The target is the HTH-type transcriptional repressor CzrA from Phycisphaerae.

Target sequence: MDYDTAQNVAGVLKALGHPVRLQIVELLEHGEMCVGDVVEKLGIPQSAASQQLGLMKDKQVLQWRREGAKVFYSIKNPNVIKLLHCVHSHSGKKN

Starting minibinder sequence: DNLSDKEQAEAIIKIFIKRSPKLKKVYEEAKKLSPKDIKKLAKKYAKKADEDDEYMWKAILLIMALEVKEEQ

The two are predicted to dock like this:
């Protein structure tokens, strides 16, 4: 990978350097969620959940889609997020 | 957002070094280096990242360490 790519990956990971954002990412690794699901799972105020989800979308961590009246958030690039969990070199180098 | 870029980077660094003794050693050595030398080493590891994911992790860690040091 070139250095600019490494900087972009580092920037996305840096955006996760927040306790609430880490909790949100851990939830979304199991699938997409609307704001209400995040509120229920984390027990945080809806305004806080909505703010963090919007910030994470703006920072290129998350993406969203609309289905009827609900907005569903998901991880934009799961491979970048897997970096947090696979630091011990159980990489996909094999194959 | 209440956390600075430095504080956000430090939080992720802590996760990396908690999970990897190899990355902890790289971070401790990076703290002894100048920002210029950290950047040079990060570029070196980034070039090798396609050979082994370990180099990718080291490059990413050093980029975050550089940000922490430059904001001191």
């Amino acid at each position: 990978m070139d250095y600019d790519t490494a900087q972009n990956v580092a920037g996305v990971l840096k955006a996760l350097g927040h306790p609430v954002r880490l909790q949100i990412v851990e939830l979304l690794e199991h699938g997409e969620m609307c704001v209400g699901d995040v509120v229920e799972k984390l027990g945080i105020p809806q305004s806080a959940a909505s703010q963090q989800l919007g910030l994470m979308k703006d920072k290129q961590v998350l993406q969203w889609r609309r289905e009827g009246a609900k907005v569903f958030y998901s991880i934009k690039n799961p491979n970048v997020i897997k970096l947090l969990h696979c630091v011990h070199s159980h990489s996909g180098k094999k194959n | 957002d209440n956390l600075s870029d430095k504080e956000q980077a430090e939080a992720i660094i802590k996760i990396f070094i908690k999970r990897s003794p190899k990355l902890k050693k790289v971070y401790e050595e990076a703290k002894k280096l100048s920002p210029k030398d950290i950047k040079k080493l990060a570029k070196k590891y980034a070039k090798k990242a396609d050979e082994d994911d370990e180099y990718m992790w080291k490059a990413i860690l050093l980029i975050m360490a550089l940000e922490v040091k430059e904001e001191q």

All structures and outcomes described here are computational predictions, untested by experiment.

## Position 8

With glutamate in place of Gln8, in helix 1, the binder's predicted hold on the target is essentially unchanged. Glutamine hydrogen-bonds to target Arg21, whereas glutamate forms salt bridges with Arg21 and Lys59. The target's Gly17 contact and its salt bridge to binder Asp1 are lost, perhaps offsetting the gain. The starting design remains the running best.

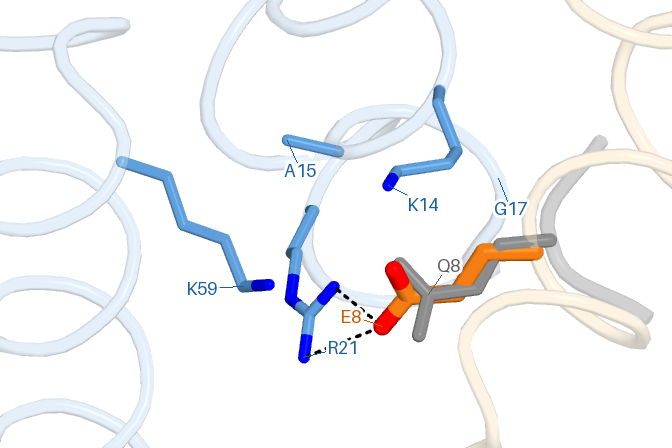
Glutamate in place of Gln8 near target Lys14, Arg21 and Lys59, with the old side chain gray, the new orange and the target blue. Dashes in these pictures mark polar contacts in a single prediction; the discussion ignores those that don't recur across predictions.

## Positions 19 and 42

A binder with glutamine in place of Arg19 and leucine in place of Ala42 is predicted to be a far weaker hit than the running best. Arg19, in helix 1, hydrogen-bonds to the target's Leu84 backbone and rests on Val87, while Ala42, in helix 3, grazes target Tyr3. The mutant cannot be placed reliably, so lost reach at 19 and crowding at 42 both remain conjectures.

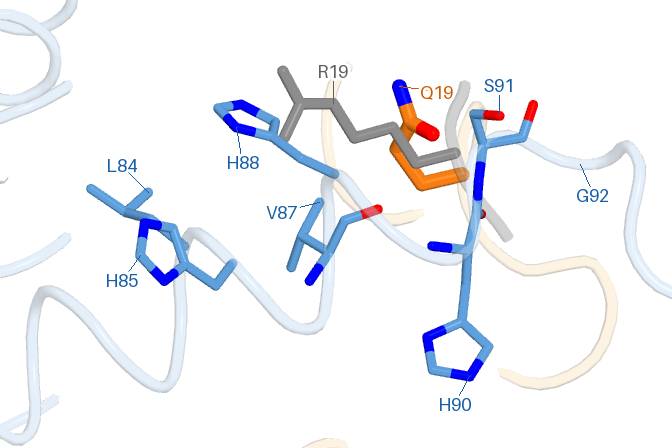
Glutamine in place of Arg19, with target Leu84, Val87 and His88.

## Position 51

The mutant with glutamine in place of Glu51 will presumably bind on par with the running best. Neither side chain makes lasting target contact from this part of helix 3. Binder Asp1 again loses its salt bridge, at no evident cost.

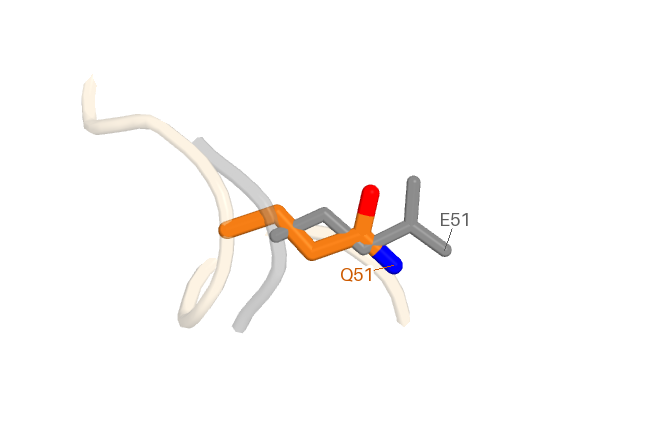
Glutamine in place of Glu51, with no target residue close enough to draw.

## Positions 1 and 63

Given isoleucine in place of Asp1 and phenylalanine in place of Ile63, the binder is predicted to underperform the running best by a wide margin. Asp1, in the terminal loop, pairs with target Arg21, and Ile63, in helix 4, lies against target Tyr3, Ala6, Gln7 and Ala10. No dependable binding arrangement emerges. As the Asp1 bridge has already seemed dispensable, an ill-fitting ring at 63 is the likelier cause.

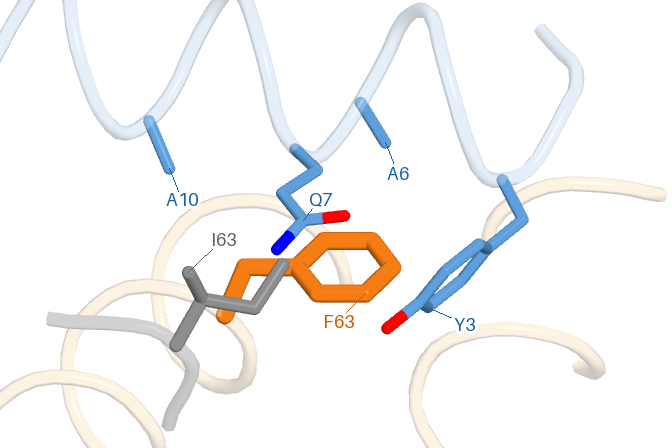
Phenylalanine in place of Ile63, with target Tyr3, Ala6, Gln7 and Ala10.

## Position 57

With histidine in place of Trp57, the binder's modelled hold on the target is stronger. From helix 4, tryptophan touches target Leu83, Cys86 and Val87, and histidine keeps Leu83 and Val87. The smaller, more polar ring may fit more easily, although the contacts alone do not explain the gain. This mutant becomes the running best.

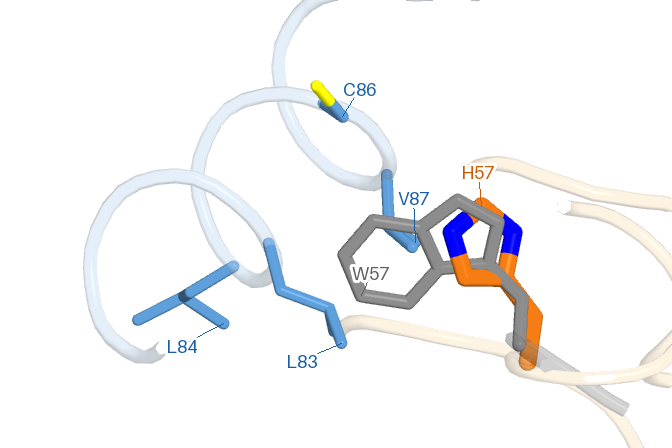
Histidine in place of Trp57, with target Leu83, Cys86 and Val87.

## Positions 6 and 11

Alanine in place of Lys6 and asparagine in place of Ala11 give a stronger predicted hit than the running best. Both lie in helix 1, where position 6 has no persistent target contact before or after. Asn11 keeps alanine's contact with target Gly17 and adds a hydrogen bond to its backbone, which glycine leaves accessible. That bond plausibly helps, though neither mutation is tested alone. Both are carried forward.

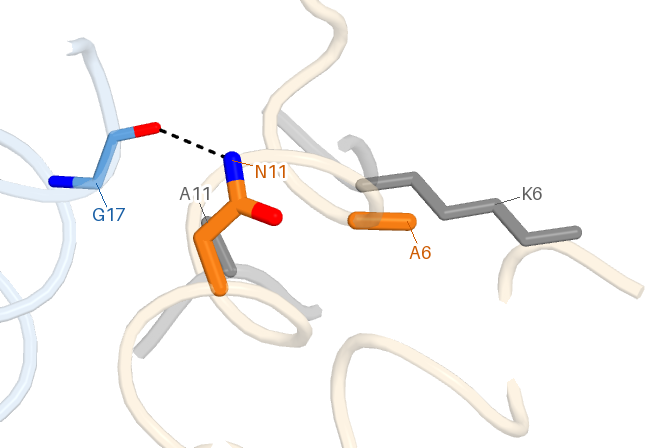
Alanine in place of Lys6 and asparagine in place of Ala11, with target Gly17.

## Positions 12 and 57

The mutant with tryptophan in place of Ile12 and leucine in place of His57 is expected to bind far more weakly than the running best. Ile12, in helix 1, nestles against target Leu13, Leu16 and Gly17, and His57 meets target Val87. The mutant's position on the target is uncertain. Tryptophan may overfill the hydrophobic site, but the leucine could also be responsible.

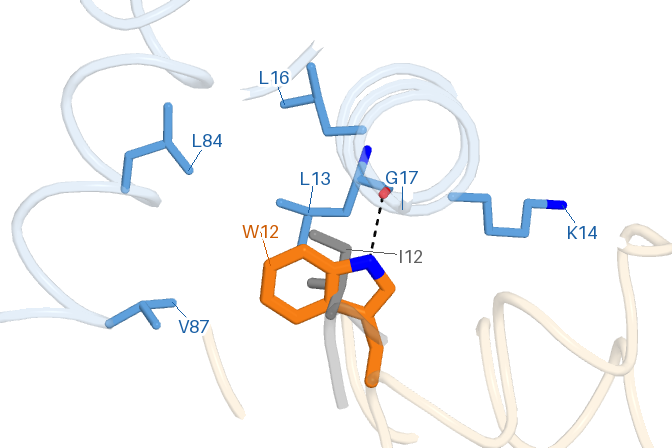
Tryptophan in place of Ile12, with target Leu13, Leu16 and Gly17.

## Positions 1 and 63

With asparagine in place of Asp1 and proline in place of Ile63, the binder is predicted to perform like the running best. Asn1 retains contact with target His18 but has no salt bridge to Arg21. Pro63 keeps target Gln7 and Ala10 while releasing Tyr3 and Ala6. Binder Ala42 and Ala46 now lean on target Tyr3 and Met1, respectively, possibly compensating. A compact residue appears tolerable at 63, even one that often disturbs helices.

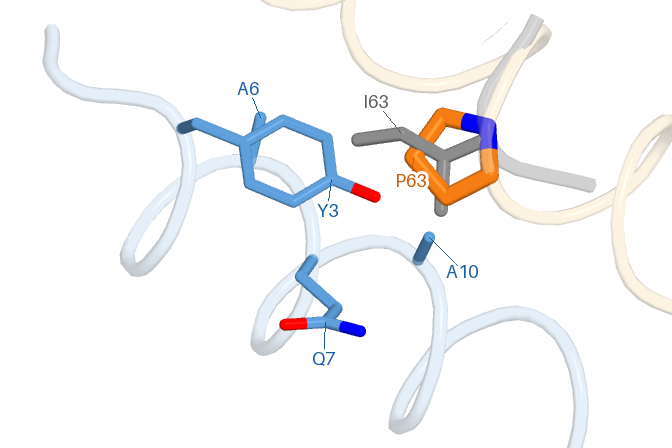
Proline in place of Ile63, with target Tyr3, Ala6, Gln7 and Ala10.

## Positions 5 and 9

With methionine in place of Asp5 and valine in place of Ala9, the binder's predicted hold is far weaker. Both positions face target Lys14 from helix 1. Val9 still touches it, but Met5 loses aspartate's salt bridge and packing. Binder Gln8 also leaves Lys14, and Arg19 leaves target Val87. The missing charge, the bulkier valine or both may unsettle the helix.

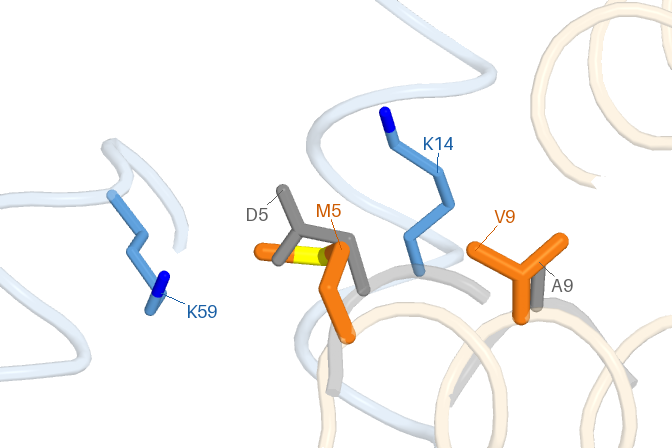
Methionine in place of Asp5 and valine in place of Ala9, with target Lys14 and Lys59.

## Position 5

A binder with glutamate in place of Asp5 is a comparable hit to the running best in the prediction. The longer acid preserves the salt bridge to target Lys14 and also reaches Lys59, while binder Asp1 loses its bridge to Arg21. Either acid seems to suit this basic patch, and Asp5 stays.

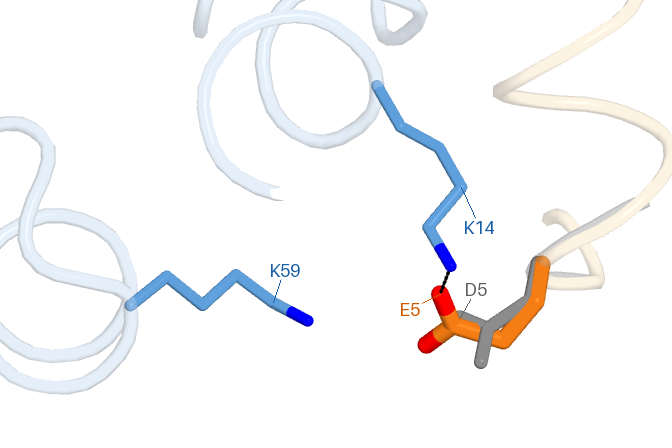
Glutamate in place of Asp5, with target Lys14 and Lys59.

## Positions 43 and 55

The mutant with methionine in place of Lys43 and histidine in place of Tyr55 should, by prediction, match the running best. In helix 3, methionine lies against target Tyr3 as lysine does, suggesting that the aliphatic chain matters more than the charge. Position 55, in helix 4, forms no stable contact with either ring.

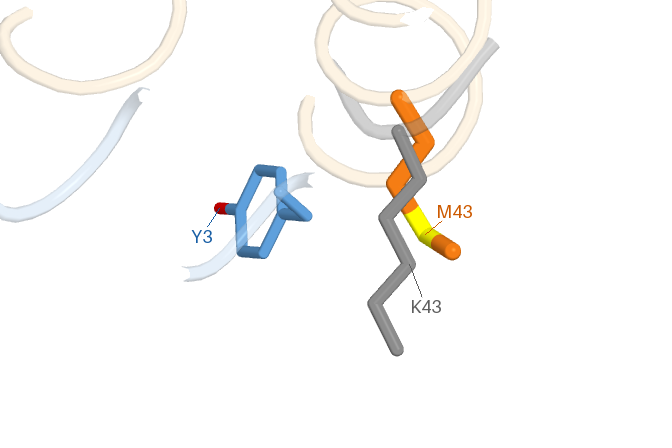
Methionine in place of Lys43, with target Tyr3.

## Positions 53 and 64

Given methionine in place of Asp53 and leucine in place of Met64, the binder is predicted to outperform the running best. Both lie in helix 4. Asp53 has no regular partner, whereas Met53 packs against target Leu83. Met64 only brushes target Ala10, whereas Leu64 settles against Ala10 and Lys14. Binder Ile12 also gains target Leu84, and His57 hydrogen-bonds to the Leu83 backbone. Fuller hydrophobic coverage probably accounts for the improvement, and the pair joins the running best.

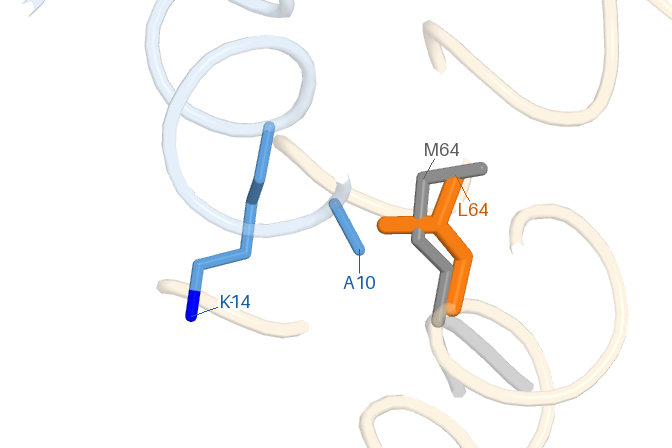
Leucine in place of Met64, with target Ala10 and Lys14.

## Positions 19 and 63

With glutamate in place of Arg19 and tryptophan in place of Ile63, the modelled hold on the target is weaker. Glu19 touches target His88, giving up the Leu84 hydrogen bond and the Val87 contact. Trp63 keeps target Ala6 and Gln7 but loses Tyr3 and Ala10, and binder Ala46 loses its backbone bond to target Met1. The large ring may prevent close approach, though its effect cannot be separated from the charge reversal.

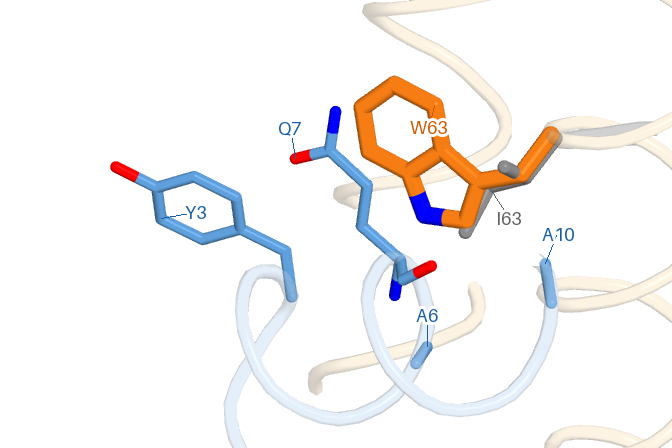
Tryptophan in place of Ile63, with target Tyr3, Ala6, Gln7 and Ala10.

## Positions 11 and 16

Histidine in place of Asn11 and methionine in place of Phe16 yield a weaker predicted hit than the running best. His11 touches target Gly17 without the backbone hydrogen bond. Met16, also in helix 1, keeps target Val87 but loses phenylalanine's contact with Leu84. The bond from binder His57 to target Leu83 disappears too, and any of these losses could contribute.

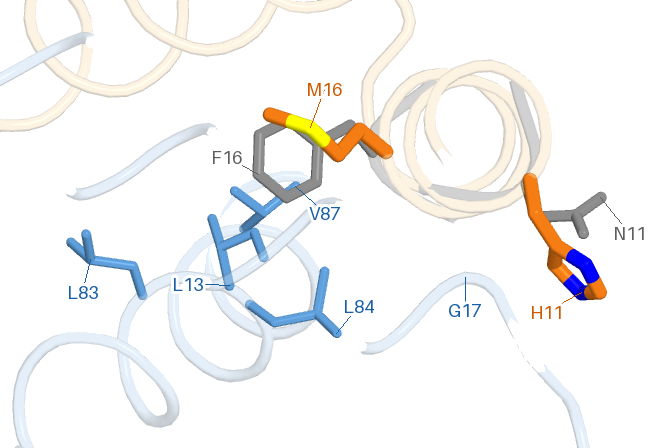
Histidine in place of Asn11 and methionine in place of Phe16, with target Gly17, Leu84 and Val87.

## Positions 43 and 53

The mutant with methionine in place of Lys43 and phenylalanine in place of Met53 will presumably bind about as well as the running best. Met43 again keeps target Tyr3, and Phe53 extends from target Leu83 to Cys86. Position 53 seems to have room for a ring without profiting from it.

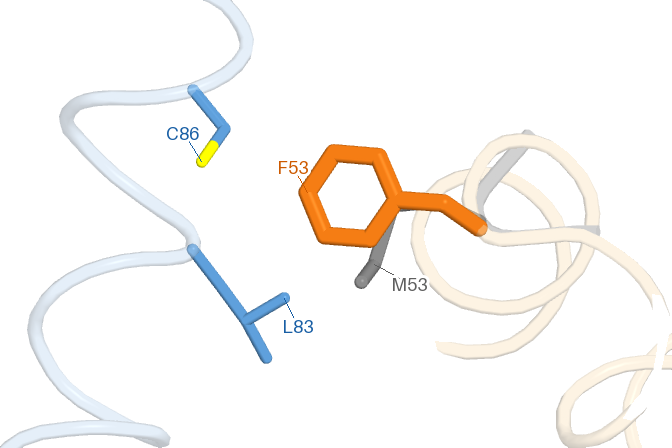
Phenylalanine in place of Met53, with target Leu83 and Cys86.

## Positions 7 and 15

With arginine in place of Glu7 and leucine in place of Ile15, the binder is predicted to perform like the running best. Glu7 only skims target Gly17, and Arg7 holds no contact. Leu15 exchanges isoleucine's packing against target Leu84 for a faint touch on Leu22. These helix 1 contacts appear peripheral, and neither mutation is kept.

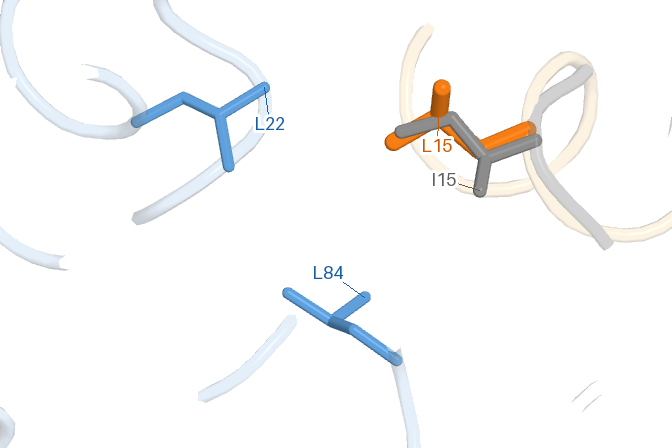
Leucine in place of Ile15, with target Leu22 and Leu84.

## The final design and the target's preferences

The best design carries Ala6, Asn11, Met53, His57 and Leu64. It is predicted to bind far better than the starting design, with a confidently modelled interface.

Final sequence: DNLSDAEQAENIIKIFIKRSPKLKKVYEEAKKLSPKDIKKLAKKYAKKADEDMEYMHKAILLILALEVKEEQ

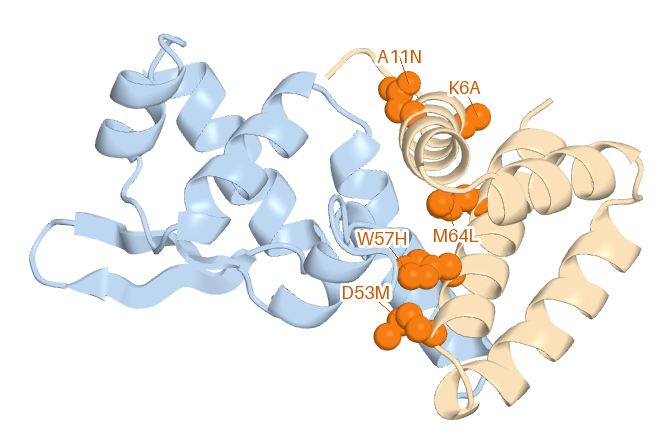
The final complex, with the target pale blue, the binder pale orange and side chains that differ from the start as orange spheres.

The predictions favor a binder whose helices 1 and 4 cover the target's hydrophobic surface with moderately sized side chains. Binder Ile12 and Phe16 lie across target Leu13, Leu16, Leu84 and Val87. Methionine or phenylalanine at binder position 53 covers target Leu83, and binder Ile60, Ile63 and Leu64 surround target Ala10. Helix 3 holds target Met1 and Tyr3, with either lysine or methionine at 43.

The favored polar groups are an acid at binder position 5 for target Lys14, glutamine or glutamate at 8 for Arg21, and Asn11, Arg19 and His57 for the backbone of target Gly17, Leu84 and Leu83, respectively. Extra salt bridges to target Lys59 bring no predicted gain. The predictions argue against large aromatics at binder positions 12 and 63, and against removing the acid at 5, Asn11, Phe16 or Arg19, although each of these cautions rests on paired mutations.